Surface-adhesin protein E-like domain-containing protein, from Bacteria.

Target sequence: MKIKNVRSIICLVLFFLFANQAWAADWIFYTSSNIGKEYYDKTSIKKVDKNIVSVWIKIILNEDAKTNNFLSLRSIGKAPRHPDMLNHQLMLIEIDCVNDKVKSSHMTINDAKGVVVAPEPKSFIGKWNAIPFDSNADKLKNIVCSAGKSLKTIKK

Starting binder, the first baseline: DLYDILMFMLMNGYSLSAVLSYISSFLAARGGNITEEEYNIIRELLRAIIDIFGDDPDAEEAVRTARRLLRKLRRLR

The two are predicted to dock like this:
């Protein structure tokens, strides 16, 4: 096959770059916890209400957390073959920046390829909880609520 | 809901000792009044602990407790 047009090649490269840019996450480490290393997706920070900011977080599970997640899944017959097949949790977090409350509105457990391994726990999701002082949620709040001050709610 | 509590504890890094203590208290409070689903969840969790930690010297007490609770559970059937 002959390539006759440099402009066509440039357009293909630009299309590929734009497509990847539109969906690329920007994971930034913000804390370590007893279950693993925690990152937030800077590109996912949104103002979803006057005082409420949402953000996606990823928790790359340590070995103990992989085992604990595996035990939970195995108790209901939904575990993968080995705990090492578990890699990370993805969670959509909402923070009330005025009342200092946090809610998880979505959570998945994923393998190293990012494939969802297990469904979200039903009773864990959707509750607002107070953010303890100097907690990992407090660190996340300080990051996303500062970013949220420069964001404007999109009006229609 | 028993599974939601156990999963919450496990996903939030509670120790095996804390999880096993919760199971022990649950069985003591309910005696033979547990559902088939609750029975199966507890049995499979205890079996998984034994399978994964059976040869871990740092988990010897947890495995011993899991085996004891599994025997107690089978007597409730």
């Amino acid at each position: 096959m002959k390539i006759k047009n440099v402009r066509s090649i440039i357009c293909l490269v630009l299309f590929f770059l734009f497509a990847n840019q539109a969906w690329a996450a920007d994971w930034i480490f913000y804390t370590s916890s007893n279950i693993g290393k925690e990152y937030y997706d800077k590109t996912s920070i949104k103002k979803v209400d006057k005082n409420i900011v949402s953000v996606w977080i990823k928790i790359i599970l340590n070995e103990d957390a992989k085992t604990n997640n595996f035990l939970s899944l195995r108790s209901i017959g939904k575990a993968p073959r080995h705990p090492d097949m578990l890699n990370h949790q993805l969670m959509l977090i909402e923070i009330d920046c005025v009342n200092d409350k946090v809610k998880s509105s979505h959570m998945t457990i994923n393998d190293a390829k990012g494939v969802v391994v297990a469904p979200e726990p039903k009773s864990f999701i959707g509750k607002w909880n107070a953010i303890p002082f100097d907690s990992n949620a407090d660190k996340l709040k300080n990051i996303v609520c500062s970013a949220g001050k420069s964001l404007k709610t999109i009006k229609k | 809901d028993l599974y939601d509590i156990l999963m919450f504890m496990l996903m939030n890094g509670y120790s095996l000792s804390a999880v096993l203590s919760y199971i022990s208290s649950f069985l003591a409070a309910r005696g033979g009044n547990i559902t088939e689903e609750e029975y199966n969840i507890i049995r499979e969790l205890l079996r998984a602990i034994i399978d994964i930690f059976g040869d871990d010297p740092d988990a010897e007490e947890a495995v011993r407790t899991a085996r004891r609770l599994l025997r107690k559970l089978r007597r409730l059937r």

Every structure and binding outcome on this page is computed, and none of it has been measured.

The first variant carries L10Q, E44D, I52T and F53Y. In the baseline, L10 on the binder's first helix lies against the target's N68, L71 and S72, and its backbone hydrogen-bonds to N68. On the third helix, E44 rests on S75, I52 on T67, F70 and L71, and F53 on T67. The binder bearing these four changes is predicted to stick to the target far worse than the baseline, which stays. The model finds no placement it trusts, so there are no new contacts to read. One likely factor is L10Q, which puts a polar side chain where an oily one met L71.

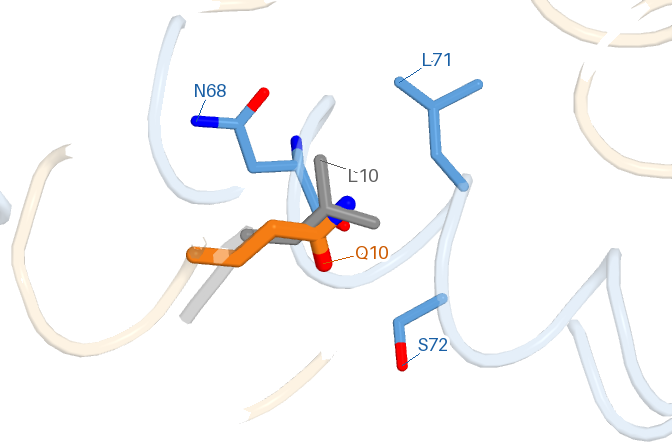
Close-up of L10Q laid onto the earlier design's pose, with the old side chain gray, the new one orange and target residues N68, L71 and S72 blue. Only one of the repeated predictions is pictured each time, with dashes for its possible hydrogen bonds; the text follows the consensus of the predictions, so the two can differ.

The next variant has Y3F and I5T, both on helix 1. Y3 hydrogen-bonds to the target's S72 and sits against I76, while I5 has no lasting contact with the target. Y3F plus I5T on the binder: predicted binding far down vs. the baseline, which is kept. Again the model can't settle the complex. Phenylalanine has no hydroxyl, so the bond from Y3 to S72 can't be made, but whether that or I5T accounts for the drop is open.

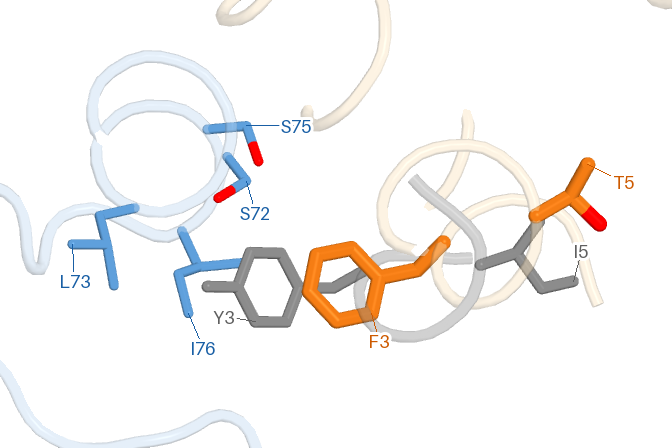
Close-up of Y3F and I5T near target residues S72, L73, S75 and I76.

Y3W, L10H, I41H and D51R come together next. Y3 and L10 have the contacts already described. On helix 3, I41 just grazes the target's S75 and I76, and D51 forms a salt bridge with R74. With these changes, the association of this binder with the target seems to deteriorate sharply in the predictions, and the baseline stands. No reliable pose comes out. D51R is a plausible contributor, since it swaps an attraction to R74 for two positive charges facing each other.

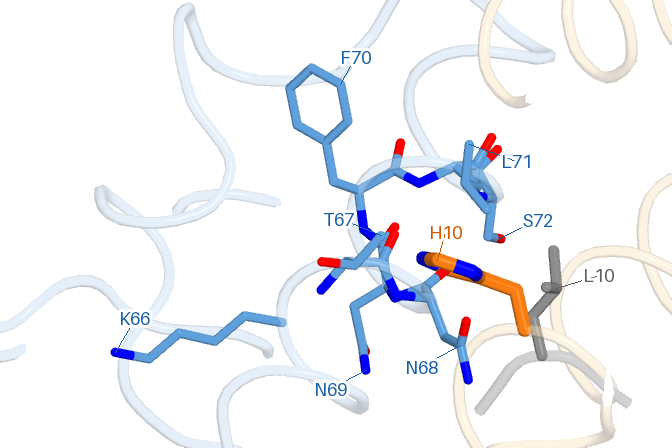
Close-up of L10H laid onto the earlier design's pose, with target residues K66, T67, N68, N69, F70, L71 and S72.

Another variant combines D4E, F8L, M11V and G13E. D4 hydrogen-bonds to the target's S123, and F8 has no steady partner there. M11 reaches N69, M107 and I109, and G13, in the loop after helix 1, brushes N34, I35 and N68. Honestly, the D4E/F8L/M11V/G13E mutant looks like a big step backward in predicted binding, so nothing is carried forward. The model gives no dependable interface. Valine is shorter than methionine and may not fill the space M11 occupies against M107 and I109.

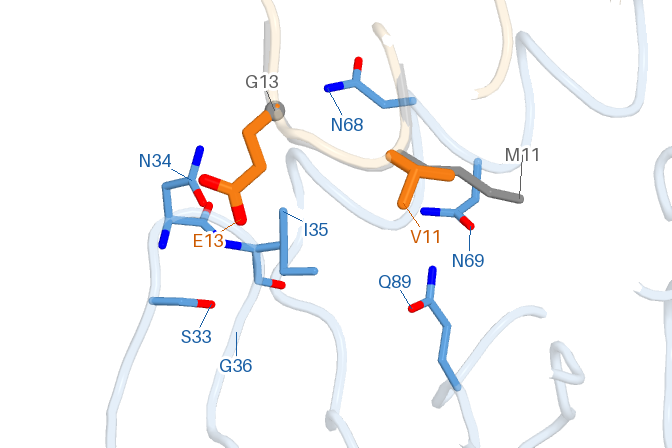
Close-up of M11V and G13E laid onto the earlier design's pose, with target residues S33, N34, I35, G36, N68, N69 and Q89.

Y3I, M11Y, L45K and I49L form the next set. Y3 and M11 hold the contacts given above, and L45 and I49, both on helix 3, each lie against the target's L71. The binder bearing this set is predicted to stick to the target far worse than the baseline, which remains in place. Its pose can't be trusted. L45K probably hurts, because it sets a charged side chain against a leucine.

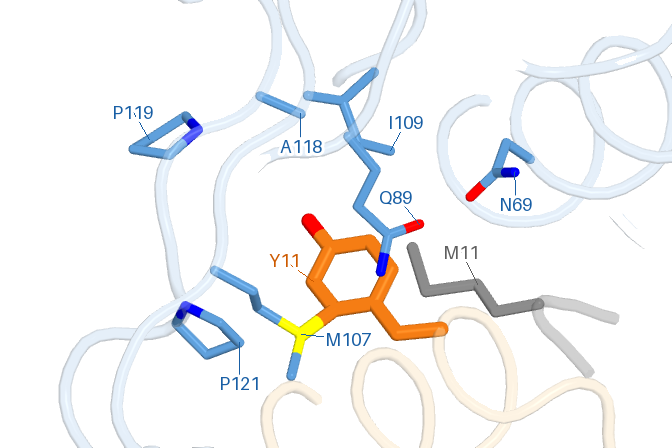
Close-up of M11Y with target residues N69, Q89, M107, I109, A118, P119 and P121.

A smaller variant has only A48N and I52V on helix 3. A48 sits on the target's R74, and I52 covers T67, F70 and L71. A48N with I52V on the binder: predicted binding far down vs. the baseline, which doesn't change. The model loses confidence in the complex, and the contacts don't explain so large a drop from two modest swaps.

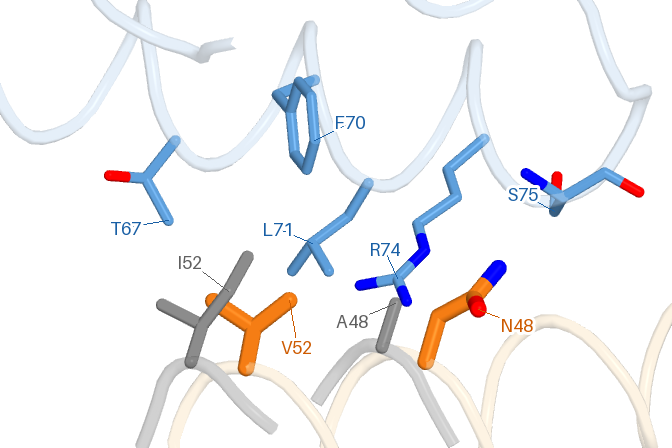
Close-up of I52V and A48N with target residues T67, F70, L71, R74 and S75.

Y3F, M7N, L16V and I52V are tried together. Y3 and I52 have their original contacts, M7 on helix 1 rests on the target's P121, and L16 on helix 2 skims L71. With these four changes, the association of this binder with the target seems to improve greatly, as modelled, and all four enter the new baseline. F3 keeps I76 without the bond to S72, N7 now hydrogen-bonds to S72, and V52 touches F70. V16 grazes N68 and L71. Elsewhere, the backbone of Y14 bonds to N68, while M11 gives up M107. N7 may make up for the polar contact lost at position 3, though no variant tests that alone.

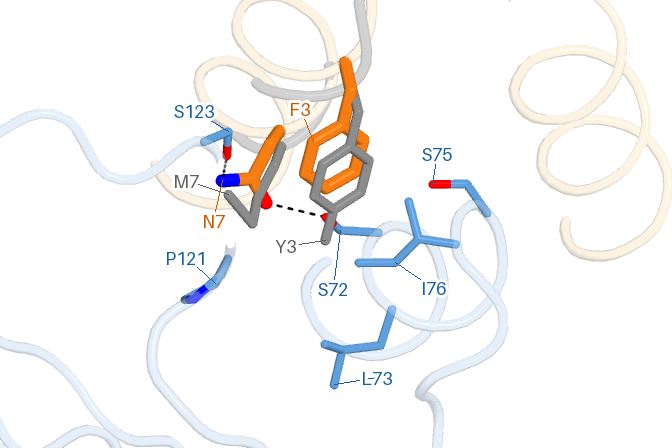
Close-up of Y3F and M7N with target residues S72, L73, S75, I76, P121 and S123.

On this baseline, the next variant makes F3I, E44Y, A48S and F53Y. F3 sits on the target's I76, E44 on S75, A48 on R74 and F53 on T67. Honestly, the F3I/E44Y/A48S/F53Y mutant looks like a big step backward in the predictions, and the baseline holds. There is no trustworthy pose. F3I removes an aromatic ring from the I76 contact, which may be part of the cost.

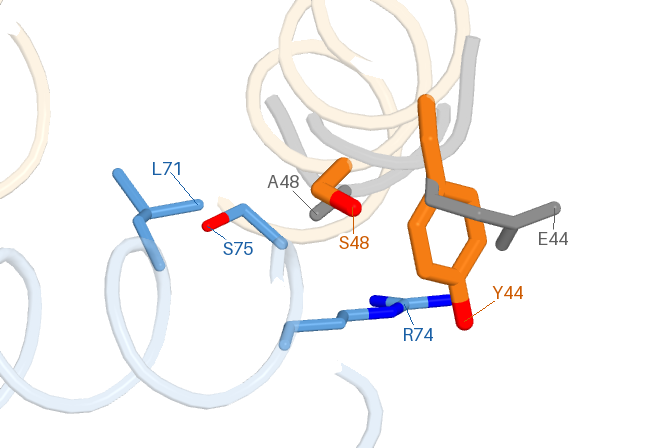
Close-up of E44Y and A48S with target residues L71, R74 and S75.

F3L, I41V, R47E and I49V follow. F3 is on the target's I76, I41 skims S75 and I76, R47 comes near R74, and I49 lies on L71. The binder bearing these changes is predicted to stick to the target far worse than the baseline, so none is kept. The model offers no firm interface. The contacts leave the cause unclear: R47E even puts a negative charge near R74, which simple charge reasoning would favor.

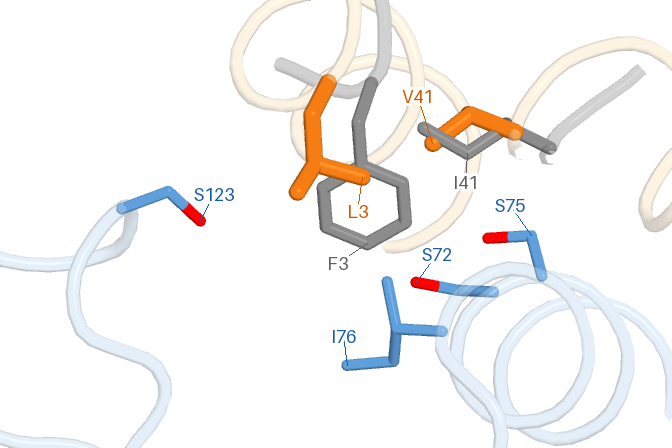
Close-up of F3L and I41V with target residues S72, S75, I76 and S123.

The next four are F3M, N40D, E44L and I49Y. F3, E44 and I49 have the contacts just described, and N40, at the start of helix 3, lightly meets the target's S75. F3M, N40D, E44L and I49Y on the binder: predicted binding far down vs. the baseline, which stays. No placement is convincing. E44L drops the negative charge beside S75, which could contribute.

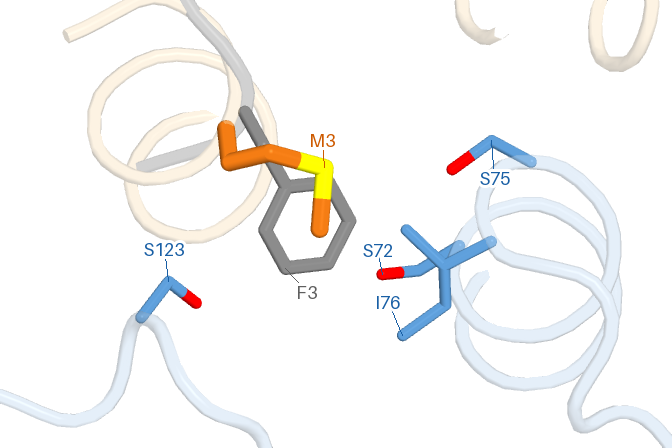
Close-up of F3M laid onto the earlier design's pose, with target residues S72, S75, I76 and S123.

M11L, N12E, E44D and L45M make up another variant. In this baseline M11 sits on the target's N69, the backbone of N12 bonds to N34, E44 rests on S75, and L45 covers L71 and S75. With these changes, the association of this binder with the target seems to hold in the model, neither gaining nor losing, so the baseline is unchanged. L11 keeps N69 and E12 keeps its backbone bond to N34. D44 only grazes S75, M45 stays on S75 but leaves L71, and A48 picks up S75. The swaps stay close in character at 11, 44 and 45, which probably explains the tolerance.

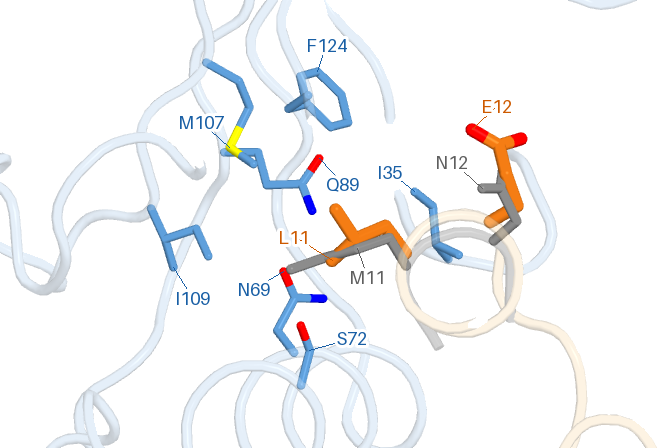
Close-up of M11L and N12E with target residues I35, N69, S72, Q89, M107, I109 and F124.

D4E, Y14R, I41T and F53Y are next. D4 lies against the target's S123, the backbone of Y14 bonds to N68, I41 skims S75 and I76, and F53 sits on T67. Honestly, the D4E/Y14R/I41T/F53Y mutant looks like a wash in predicted binding, and the baseline isn't replaced. E4 stays on S123, R14 keeps its backbone bond to N68, Y53 remains on T67, and T41 still grazes S75. D4E and F53Y preserve charge and aromaticity, so it seems reasonable that their contacts survive.

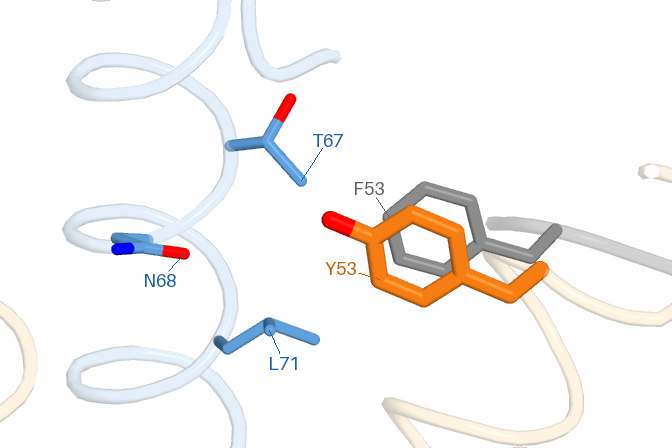
Close-up of F53Y with target residues T67, N68 and L71.

Next come L10S, L45D, R47W and A48W. L10 lies against the target's N68, L71 and S72, L45 against L71 and S75, and A48 against R74, with R47 close to R74. The binder bearing these four is predicted to stick to the target far worse than the baseline, which carries on. The model has no pose to stand behind. Serine is small and polar, so L10S likely gives up much of the oily contact with L71.

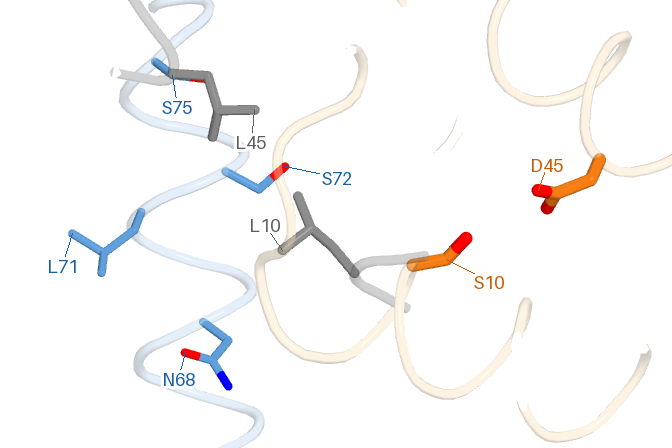
Close-up of L10S and L45D with target residues N68, L71, S72 and S75.

F3L, G13V, E44T and A48Y are combined in the following variant. F3 is on the target's I76, G13 brushes N34, I35 and N68, E44 is on S75 and A48 on R74. F3L, G13V, E44T and A48Y on the binder: predicted binding far down vs. the baseline, which is retained. The complex stays unresolved. G13V adds bulk where glycine has no side chain, and that may crowd the nearby target loop.

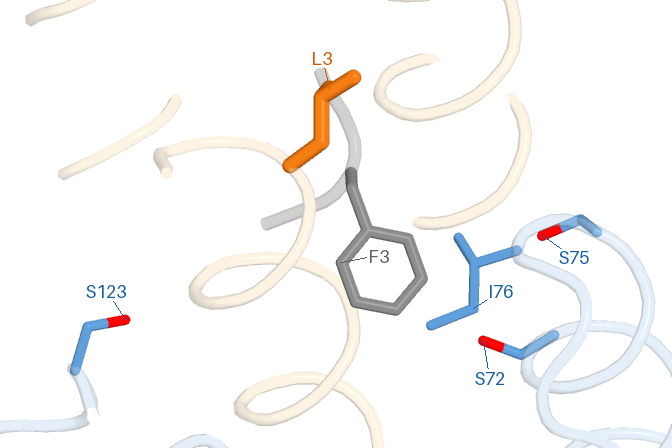
Close-up of F3L with target residues S72, S75, I76 and S123.

L20S, N40T, I41S and A48S come as a group. L20 on helix 2 has no lasting target contact, N40 and I41 touch the target lightly around S75, and A48 sits on R74. With these changes, the association of this binder with the target seems to deteriorate sharply, again as a prediction, and the baseline stays. The model reaches no settled arrangement, and the mostly light contacts involved don't explain the size of the loss.

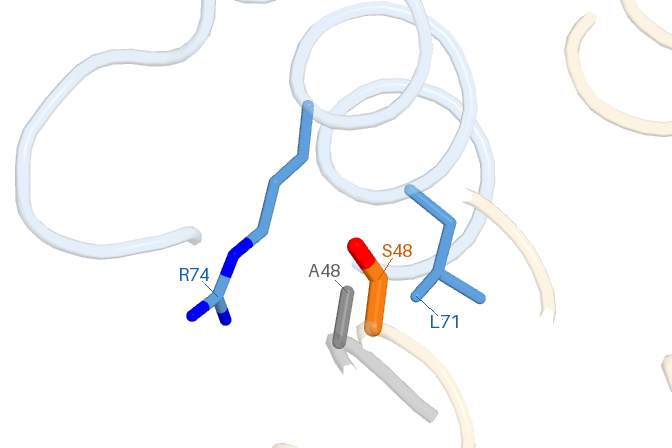
Close-up of A48S with target residues L71 and R74.

Another variant brings L6I, F8Y, L10F and A48N. Neither L6 nor F8 holds a steady target contact, L10 lies on the target's N68, L71 and S72 with a backbone bond to N68, and A48 sits on R74. Honestly, the L6I/F8Y/L10F/A48N mutant looks like a clear improvement in predicted binding, and all four changes join the baseline. Y8 now meets M107 and F124, F10 covers N68, N69 and S72, and I6 grazes S72. The side chain of N48 hydrogen-bonds to the backbone of L71 and stays on R74. M11 gains backbone bonds to N69 and Q89, while N7 loses S72 and N12 loses N34. The larger ring at 10 and the polar group at 48 plausibly help, but the changes aren't separated.

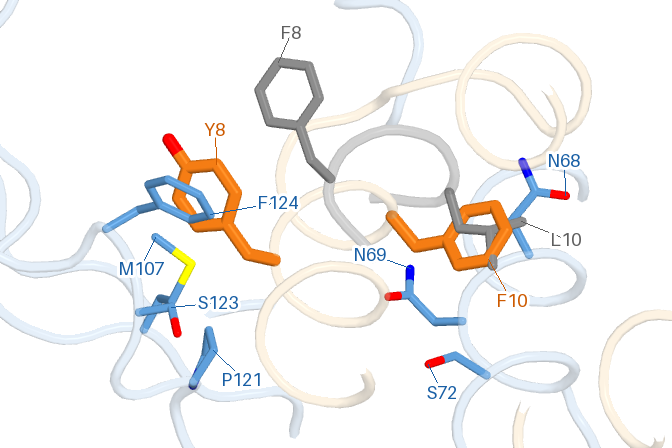
Close-up of L10F and F8Y with target residues N68, N69, S72, M107, P121, S123 and F124.

I5T and L27M are then made on this baseline. I5 on helix 1 and L27 on helix 2 both lack a steady target contact. The binder bearing I5T and L27M is predicted to stick to the target better than the baseline, so both are carried forward. T5 now rests on F124, whereas M27 still touches nothing. The side chain of N7 bonds to the backbone of P119, and N12 reaches M107. The new contact at 5 makes I5T the likelier contributor, though L27M isn't ruled out.

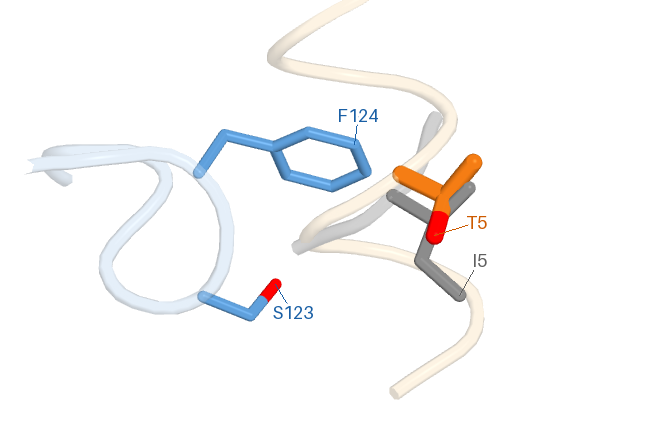
Close-up of I5T with target residues S123 and F124.

F3L, T5A, N7L and F10H are tested next. F3 now covers the target's S72, I76 and P119, T5 rests on F124, N7 bonds to the backbone of P119, and F10 lies on N68, N69 and S72. F3L, T5A, N7L and F10H on the binder: predicted binding far down vs. the baseline, which is kept. L3 holds only I76, A5 stays on F124, and L7 moves to L73. H10 hydrogen-bonds to S72 and the backbone of N68, yet that doesn't rescue the design. Leucine's side chain can't hydrogen-bond, so N7L necessarily gives up the link to P119, a probable part of the loss.

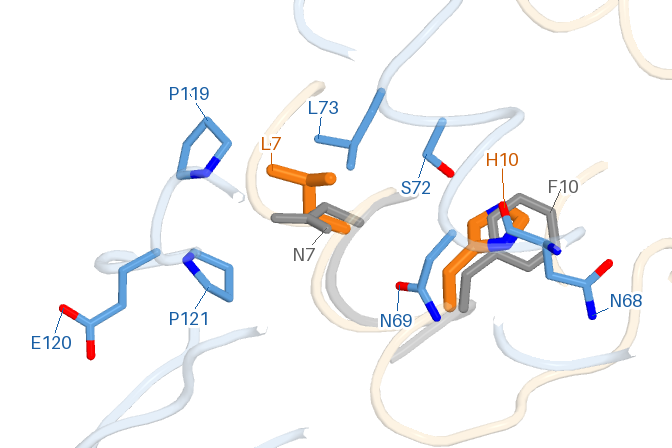
Close-up of F10H and N7L with target residues N68, N69, S72, L73, P119, E120 and P121.

The best design is therefore the baseline that includes I5T and L27M, predicted to bind far better than the starting binder.

Final binder: DLFDTINYMFMNGYSVSAVLSYISSFMAARGGNITEEEYNIIRELLRNIIDVFGDDPDAEEAVRTARRLLRKLRRLR

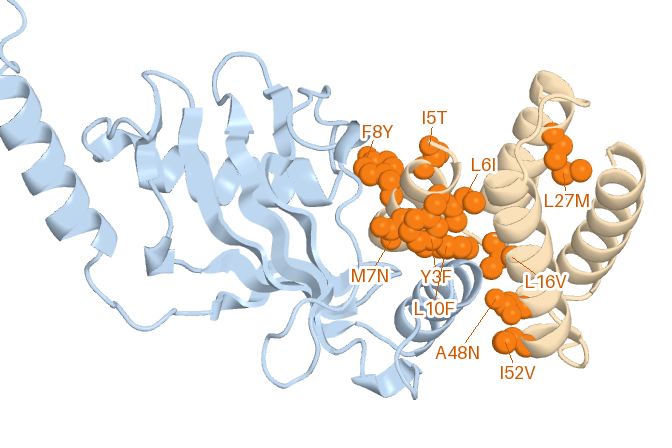
The whole final complex, with the target pale blue, the binder pale orange and the side chains that differ from the start shown as orange spheres.

For this target, the predictions favor a first helix that carries most of the interface. Position 3 wants an aromatic side chain, with phenylalanine the best seen, covering S72, I76 and P119; variants with leucine, isoleucine, methionine or tryptophan there all fall. Position 10 favors phenylalanine over N68, N69 and S72, while glutamine, histidine and serine appear only in losing variants. Position 7 suits asparagine, which can hydrogen-bond to the target, and position 8 suits tyrosine, near M107, P121 and F124. Position 4 should stay acidic, by S123. At 11, methionine or leucine is tolerated, but valine and tyrosine come with losses. Glycine is the safe choice at 13.

The third helix adds a second patch. Leucine at 45 meets L71, and methionine is tolerated, but charged replacements go with losses. D51 pairs with R74, so a positive charge there is best avoided. E44 sits by S75, and only aspartate among its replacements appears in a variant that holds. Asparagine at 48 bonds to the backbone of L71, while serine, tyrosine and tryptophan there accompany losses. Position 49 is best left as isoleucine.

Most changes arrive in groups, so these are leanings rather than proven single effects. Context matters too: Y3F, I5T, A48N and I52V all appear in early losing variants and again in the best design. A change that fails in one background may deserve another try once its neighbors differ.